# Side-chain replacements in a nanobody against a MarR family regulator

A glutamate on one of the target's helices was the most distinctive residue of this site, with a loop of the starting nanobody gathered around it through hydrogen bonds. The target was a MarR family winged helix-turn-helix transcriptional regulator from Zooshikellaceae. All structures and binding outcomes described here were computed predictions, and none was measured.

Target sequence: MIGLKDIIKLRKALHGYSLTVFQLEILLAVEANEGLTLNEILNKGWLETDSTLSTIATPLQRLAEGTPRTKGRGFIKKVKSAQNANANELYLTGEGKKVLSHIKLEIGLK

Starting nanobody sequence: QVQLVESGGGLVQVGGSLRLSCVVSGSSFGLGLMGWYRQAPGKRREMVADILVLGTTFYAGSVKGRFTISRDNAKKTSYLQMNNVKPEDTGVYYCRLLGPGEYWGQGTQVTVSS

Co-folded model of the target and the binder:
């Protein structure tokens, strides 16, 4: 049963890394589906969003390499798919795995 | 704008104690992971201690039991208490903040002499 203390822990942990809840969801979805493209992850029913791919692309980009104007967090790496040269397979970086494991530890998520 | 300033370094005798401080200034965000790294001459920078957002700590095996990391979020400061120091602890100590990005201090020299 999730209570107020759990929500406070989540808020504090995410605030410390300046991560949104949605960015945490993306990290967890990629962790469970390393090697898949974003479309494949969404087609498996992850993230449960009424948002378009363009709405997800920006948070994903910020977790990965970033933009020319904004340095990315370096938590996700994109690898061009051998099956579809127009798509990238998603993996957590070493730093991404470390940060995610630290957040999970402190908020009690398995 | 964000600056990490280490202080407390200097000369300490083998077996002695020293306390390092790292003050974060210029931030408007909450503090994330705070850590201490060190680099001895001719060696790679290595992790010494981390303290996570909610206070969980990790230590390098070489310092466990001798060093203690702590944080004071109201003062935006992390501390490294170094006890029972050894010659191998000599080096430049850098504080690290992992928040909206990764930030490093300029380093403070610790020299352990007999």

That glutamate, target E106, was hydrogen-bonded to the backbone of binder residues V53 through T56 in CDR2, the second of the nanobody's three binding loops. CDR1 met target H15, G16 and Y17, while CDR3 reached target Y17, S18, R73 and E95. Each mutant was made from and compared with the baseline, the best design up to that point. Replacements always refer to the binder.

1. L98M changed a CDR3 leucine that rested against target Y17. Predicted binding persisted essentially unchanged, and the baseline was kept. Methionine only grazed target G16 and E95, and several contacts elsewhere disappeared, including the side-chain hydrogen bond from binder T56 to target E106. The contacts did not explain why these losses cost so little.

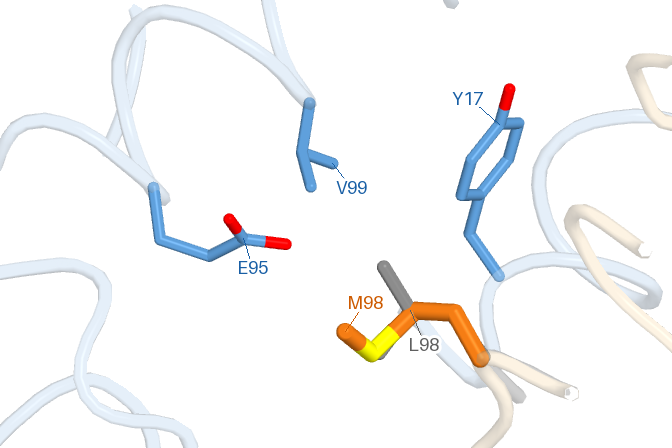
L98M is shown with the old side chain in gray, the new one in orange, and target Y17, E95 and V99 in blue. The close-ups each come from a single predicted structure, whose polar contacts are dashed; the description keeps to bonds found in a majority of the models.

2. G30Q, D50E and L54Y came together. In CDR1, G30 had made a backbone hydrogen bond to target H15. In CDR2, D50 had no steady partner, while L54 lay against target K9, K12 and E106. The complex was predicted to form far less readily, and the mutant was dropped. No reliable bound arrangement emerged, and no single replacement could be blamed.

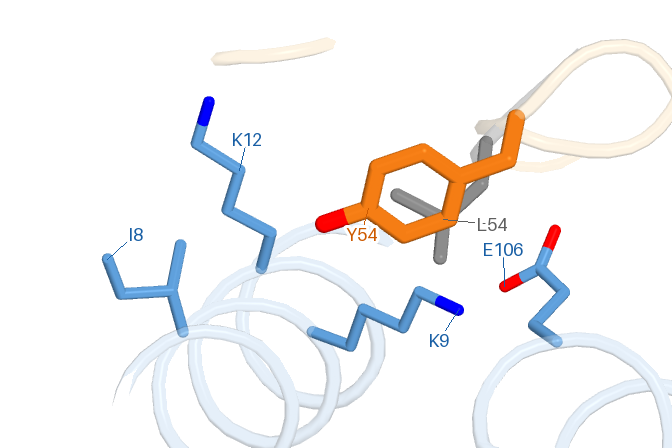
L54Y is shown with target I8, K9, K12 and E106.

3. L52Y replaced a CDR2 leucine nestled against target H102 and E106. It hurt predicted binding severely, so leucine stayed. The mutant could not be placed on the target with confidence. One inference was that the space beside this helix suited a compact hydrophobic group and could not take a longer, rigid ring.

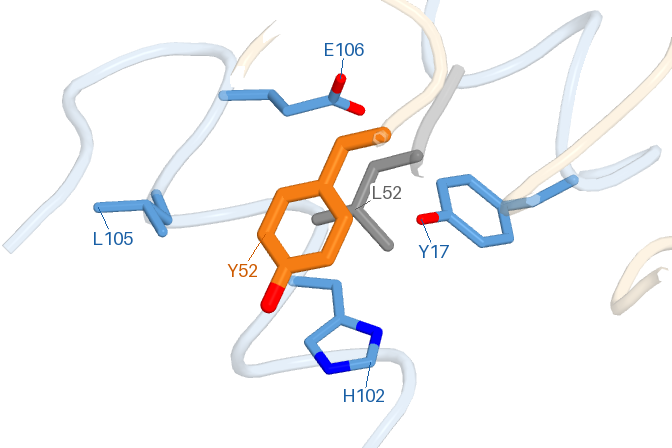
L52Y is shown with target Y17, H102, L105 and E106.

4. F29E exchanged a CDR1 phenylalanine that only brushed target H15 and S18. With it in place, the binder was expected to bind better, and this mutant became the baseline. The glutamate formed a hydrogen bond to target S18, suggesting that this polar loop suited a hydrogen-bond acceptor better than a poorly engaged aromatic ring.

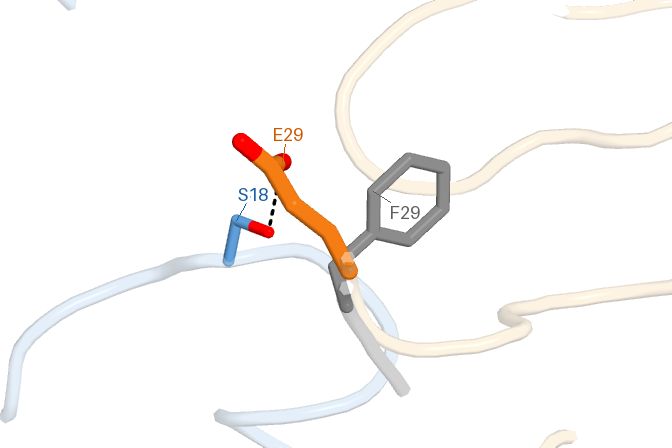
F29E is shown with target S18.

5. G99S added a small side chain to a CDR3 glycine whose backbone hydrogen-bonded to target R73. The replacement disfavored modelled binding and was not kept. Serine lost that bond and merely skimmed target G16. Binder R96 gave up its salt bridge to target E95 and sat near the like-charged target K98. Binder L98 also left target Y17, and binder T56 lost its side-chain bond to target E106. In this baseline, serine may have changed the shape of a loop that relied on glycine's flexibility.

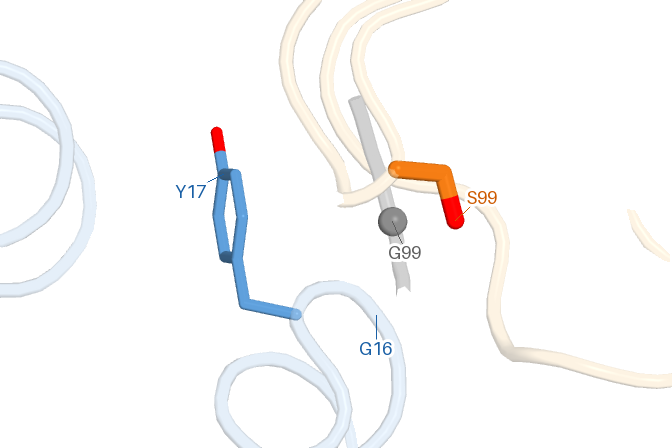
G99S is shown with target G16 and Y17.

6. G32Y and L33I in CDR1 were combined with L98D in CDR3. G32 had shared a backbone-to-backbone hydrogen bond with target G16, and both leucines had leaned on target Y17. Computed binding loosened greatly, and the baseline stood. The binder shifted, leaving Y32 without a steady partner and I33 and D98 only just reaching target H102 and K98, respectively. Contacts with target A13, R73 and E95 were also lost. Bulk at a close backbone approach or charge beside an aromatic ring could have been responsible, but the effects were not separated.

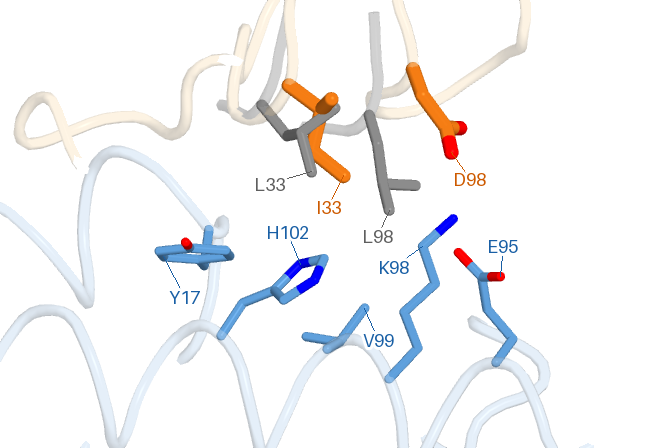
L98D and L33I are shown with target Y17, E95, K98, V99 and H102.

7. L31I altered a CDR1 leucine in faint contact with target G16. For this mutant, predicted binding remained about the same, and the baseline did not change. Isoleucine touched G16 just as lightly, so the branching of this side chain probably mattered little.

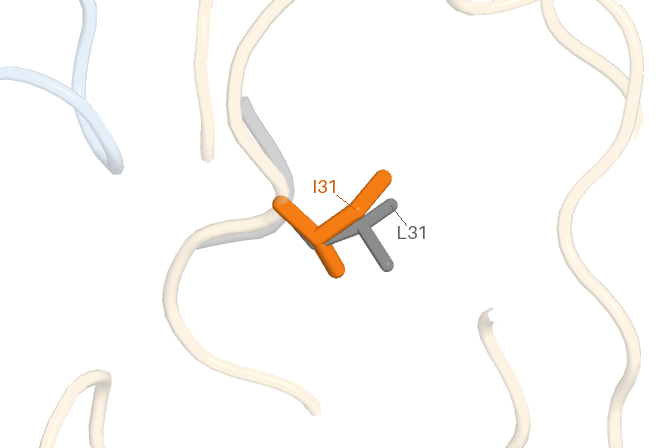
L31I is shown with no target residue close enough to be drawn.

8. L52R put arginine in place of the CDR2 leucine lying against target H102 and E106. The complex was expected to form much less readily, and the replacement was discarded. No trustworthy bound position was found. A nearby glutamate might seem to invite arginine, but a salt bridge needs suitable geometry as well as opposite charges. Together with L52Y, this suggested that the position needed leucine's modest size and nonpolar surface.

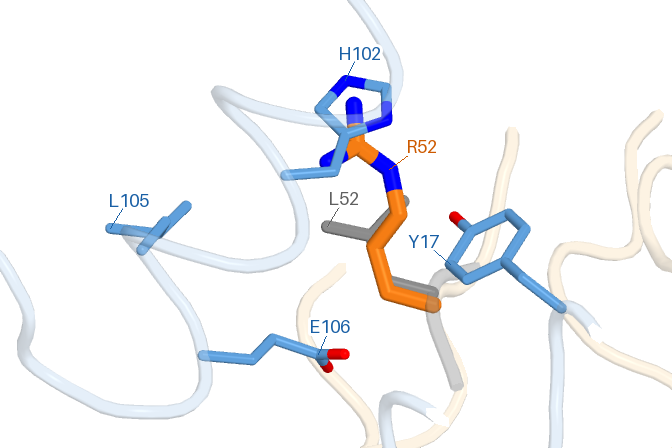
L52R, laid onto the earlier design's pose, is shown with target Y17, H102, L105 and E106.

9. P100D replaced a CDR3 proline that sat against target S18 and made a backbone hydrogen bond to target R73. It helped predicted binding and joined F29E in the baseline. Aspartate kept the backbone bond and gave up the packing with S18. Its negative charge may have complemented the positive R73, although no salt bridge was seen.

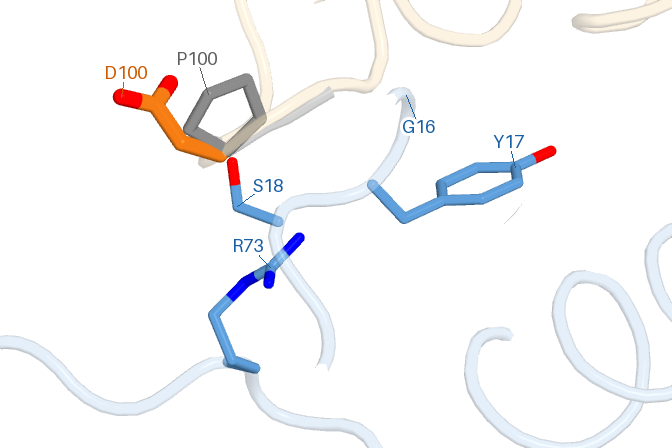
P100D is shown with target G16, Y17, S18 and R73.

10. V53P in CDR2 came with R96K and G99S in CDR3. V53 had contacted target A13, G16 and Y17 and bonded through its backbone to target E106. R96 had formed a salt bridge with target E95, and G99 a backbone bond with target R73. The binder was predicted to bind better, and all three replacements were carried forward. Proline kept only the Y17 contact, lysine lay near the like-charged target K98, and serine this time preserved the R73 bond. Binder L33 and F58 lost their packing with target Y17 and L105, respectively. These contacts did not explain the gain. Proline can stiffen a loop, but no replacement could be credited alone, and the earlier G99S result left open whether serine was now useful or merely outweighed.

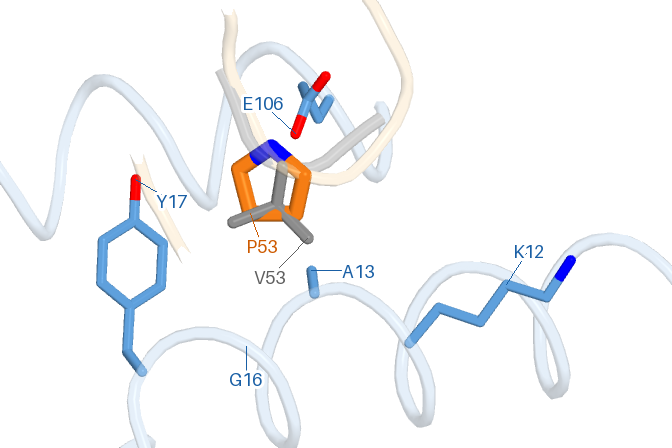
V53P is shown with target K12, A13, G16, Y17 and E106.

11. T56I changed a CDR2 threonine that pressed against target E106 and hydrogen-bonded to it through both backbone and side chain. The replacement disfavored computed binding, so threonine remained. Isoleucine kept the backbone bond and lay against target L105 and E106, while binder L33 regained target Y17. The extra packing apparently did not repay the loss of a hydroxyl beside the glutamate's charge.

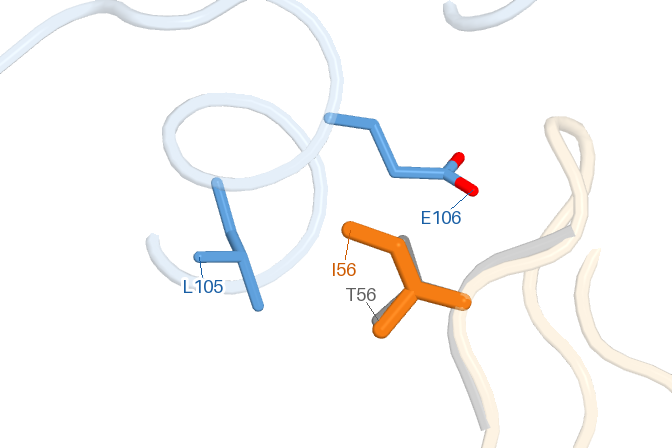
T56I is shown with target L105 and E106.

12. L98I swapped the CDR3 leucine on target Y17 for its isomer. Built into the baseline, it roughly preserved predicted binding and was not adopted. Isoleucine still rested on Y17, and binder L33 regained its own contact there. As with methionine, another hydrophobic side chain of similar size seemed to serve about equally well.

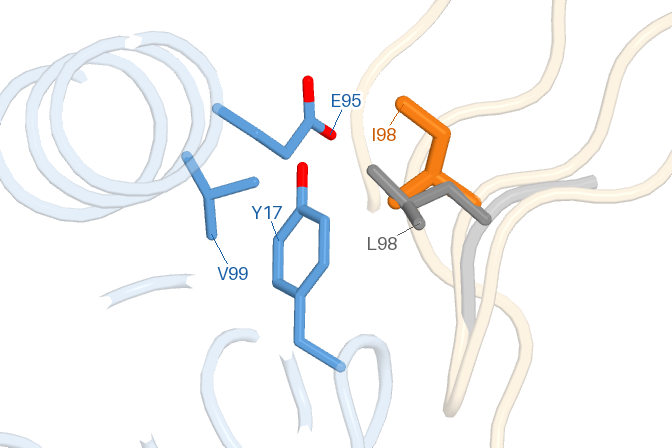
L98I is shown with target Y17, E95 and V99.

13. L33F enlarged a CDR1 leucine that by now only grazed target Y17 and H102. Modelled binding deteriorated, and the baseline was retained. Phenylalanine packed against both residues, so the contacts alone did not explain the decline. The ring may have crowded the space between them, a reminder that more contact need not mean a better fit.

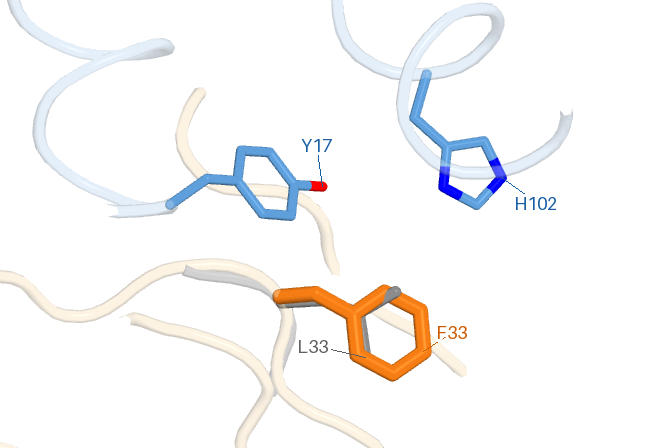
L33F is shown with target Y17 and H102.

14. L31H, T56F and D100Q changed CDR1, CDR2 and CDR3, respectively. L31 had brushed target G16, T56 had been hydrogen-bonded to target E106, and the D100 backbone had bonded to target R73. The complex was predicted to form far less readily, and none was kept. H31 settled against target H15, F56 against target L105 and E106, and Q100 against target S18 while keeping the R73 bond. Packing increased elsewhere too, but position 56 lost its hydrogen bonds, and binder E29 and G32 lost backbone bonds to target H15 and G16. Trading polar interactions for packing was a plausible cause, though each replacement's share was unknown.

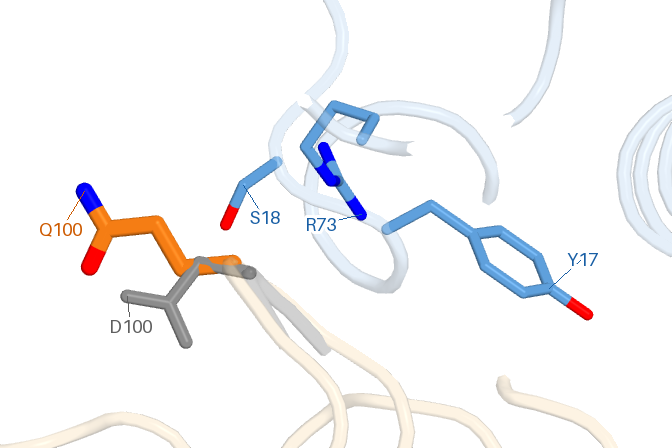
D100Q is shown with target Y17, S18 and R73.

15. D100M replaced the CDR3 aspartate whose backbone bonded to target R73. It hurt computed binding greatly, and aspartate stayed. Methionine lay against target S18 and R73 without that bond, and binder E29 lost its backbone bond to target H15. Since aspartate had also outperformed proline, this position probably benefited more from a small, negative side chain than from nonpolar packing.

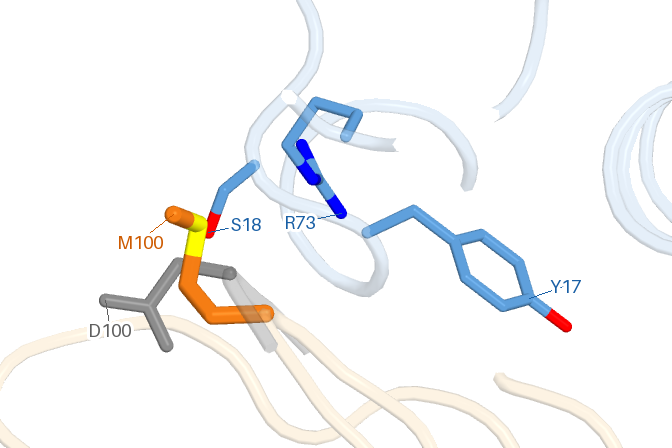
D100M is shown with target Y17, S18 and R73.

16. L33E placed a glutamate where the CDR1 leucine lightly touched target Y17 and H102. With it in place, the binder was expected to bind far worse, and the baseline held. No dependable bound structure emerged. The likely problem was a charge partly shielded from water in a spot that suited leucine, however slight that leucine's contacts had looked.

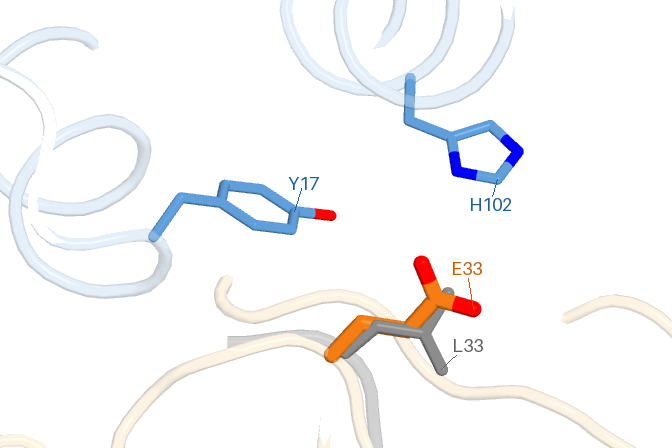
L33E, laid onto the earlier design's pose, is shown with target Y17 and H102.

The best design overall was mutant 10, carrying F29E, V53P, R96K, G99S and P100D. It was predicted to bind far better than the starting nanobody, and its interface was modelled with confidence.

Final nanobody sequence: QVQLVESGGGLVQVGGSLRLSCVVSGSSEGLGLMGWYRQAPGKRREMVADILPLGTTFYAGSVKGRFTISRDNAKKTSYLQMNNVKPEDTGVYYCKLLSDGEYWGQGTQVTVSS

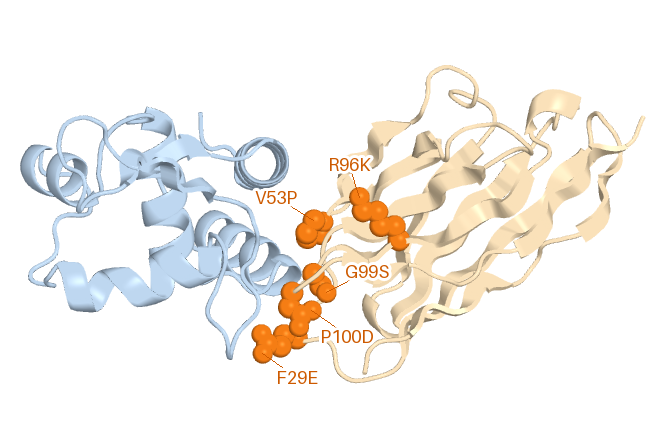
The whole final complex is shown with the target in pale blue, the binder in pale orange, and the side chains that differ from the start as orange spheres.

Against this target, the predictions favored a CDR2 that surrounded target E106 with backbone hydrogen bonds from binder positions 54 to 56 and a threonine hydroxyl at 56. They favored leucine at binder position 52, against target H102 and E106, while binder L54 covered target K9 and K12. Binder P53 and L98 supplied the hydrophobic contact with target Y17, and position 98 also accepted isoleucine or methionine.

Near target S18 and R73, the predictions favored acidic side chains at binder positions 29 and 100. They also favored keeping the backbone bonds from CDR1 to target H15 and G16, and from CDR3 to target R73. Binder P53, K96 and S99 were supported only as a set, and the final design still placed binder K96 near target K98 and binder E102 near target E95, both like-charged pairs.

The predictions argued against tyrosine or arginine at binder position 52, an aromatic ring or an acid at 33, a hydrophobic substitute for threonine at 56, and methionine at 100. Larger residues at 30, 32 and 54 and an acid at 98 were suspect too, though tested only in combinations. Overall, they favored compact hydrophobic side chains and intact hydrogen bonds over added bulk.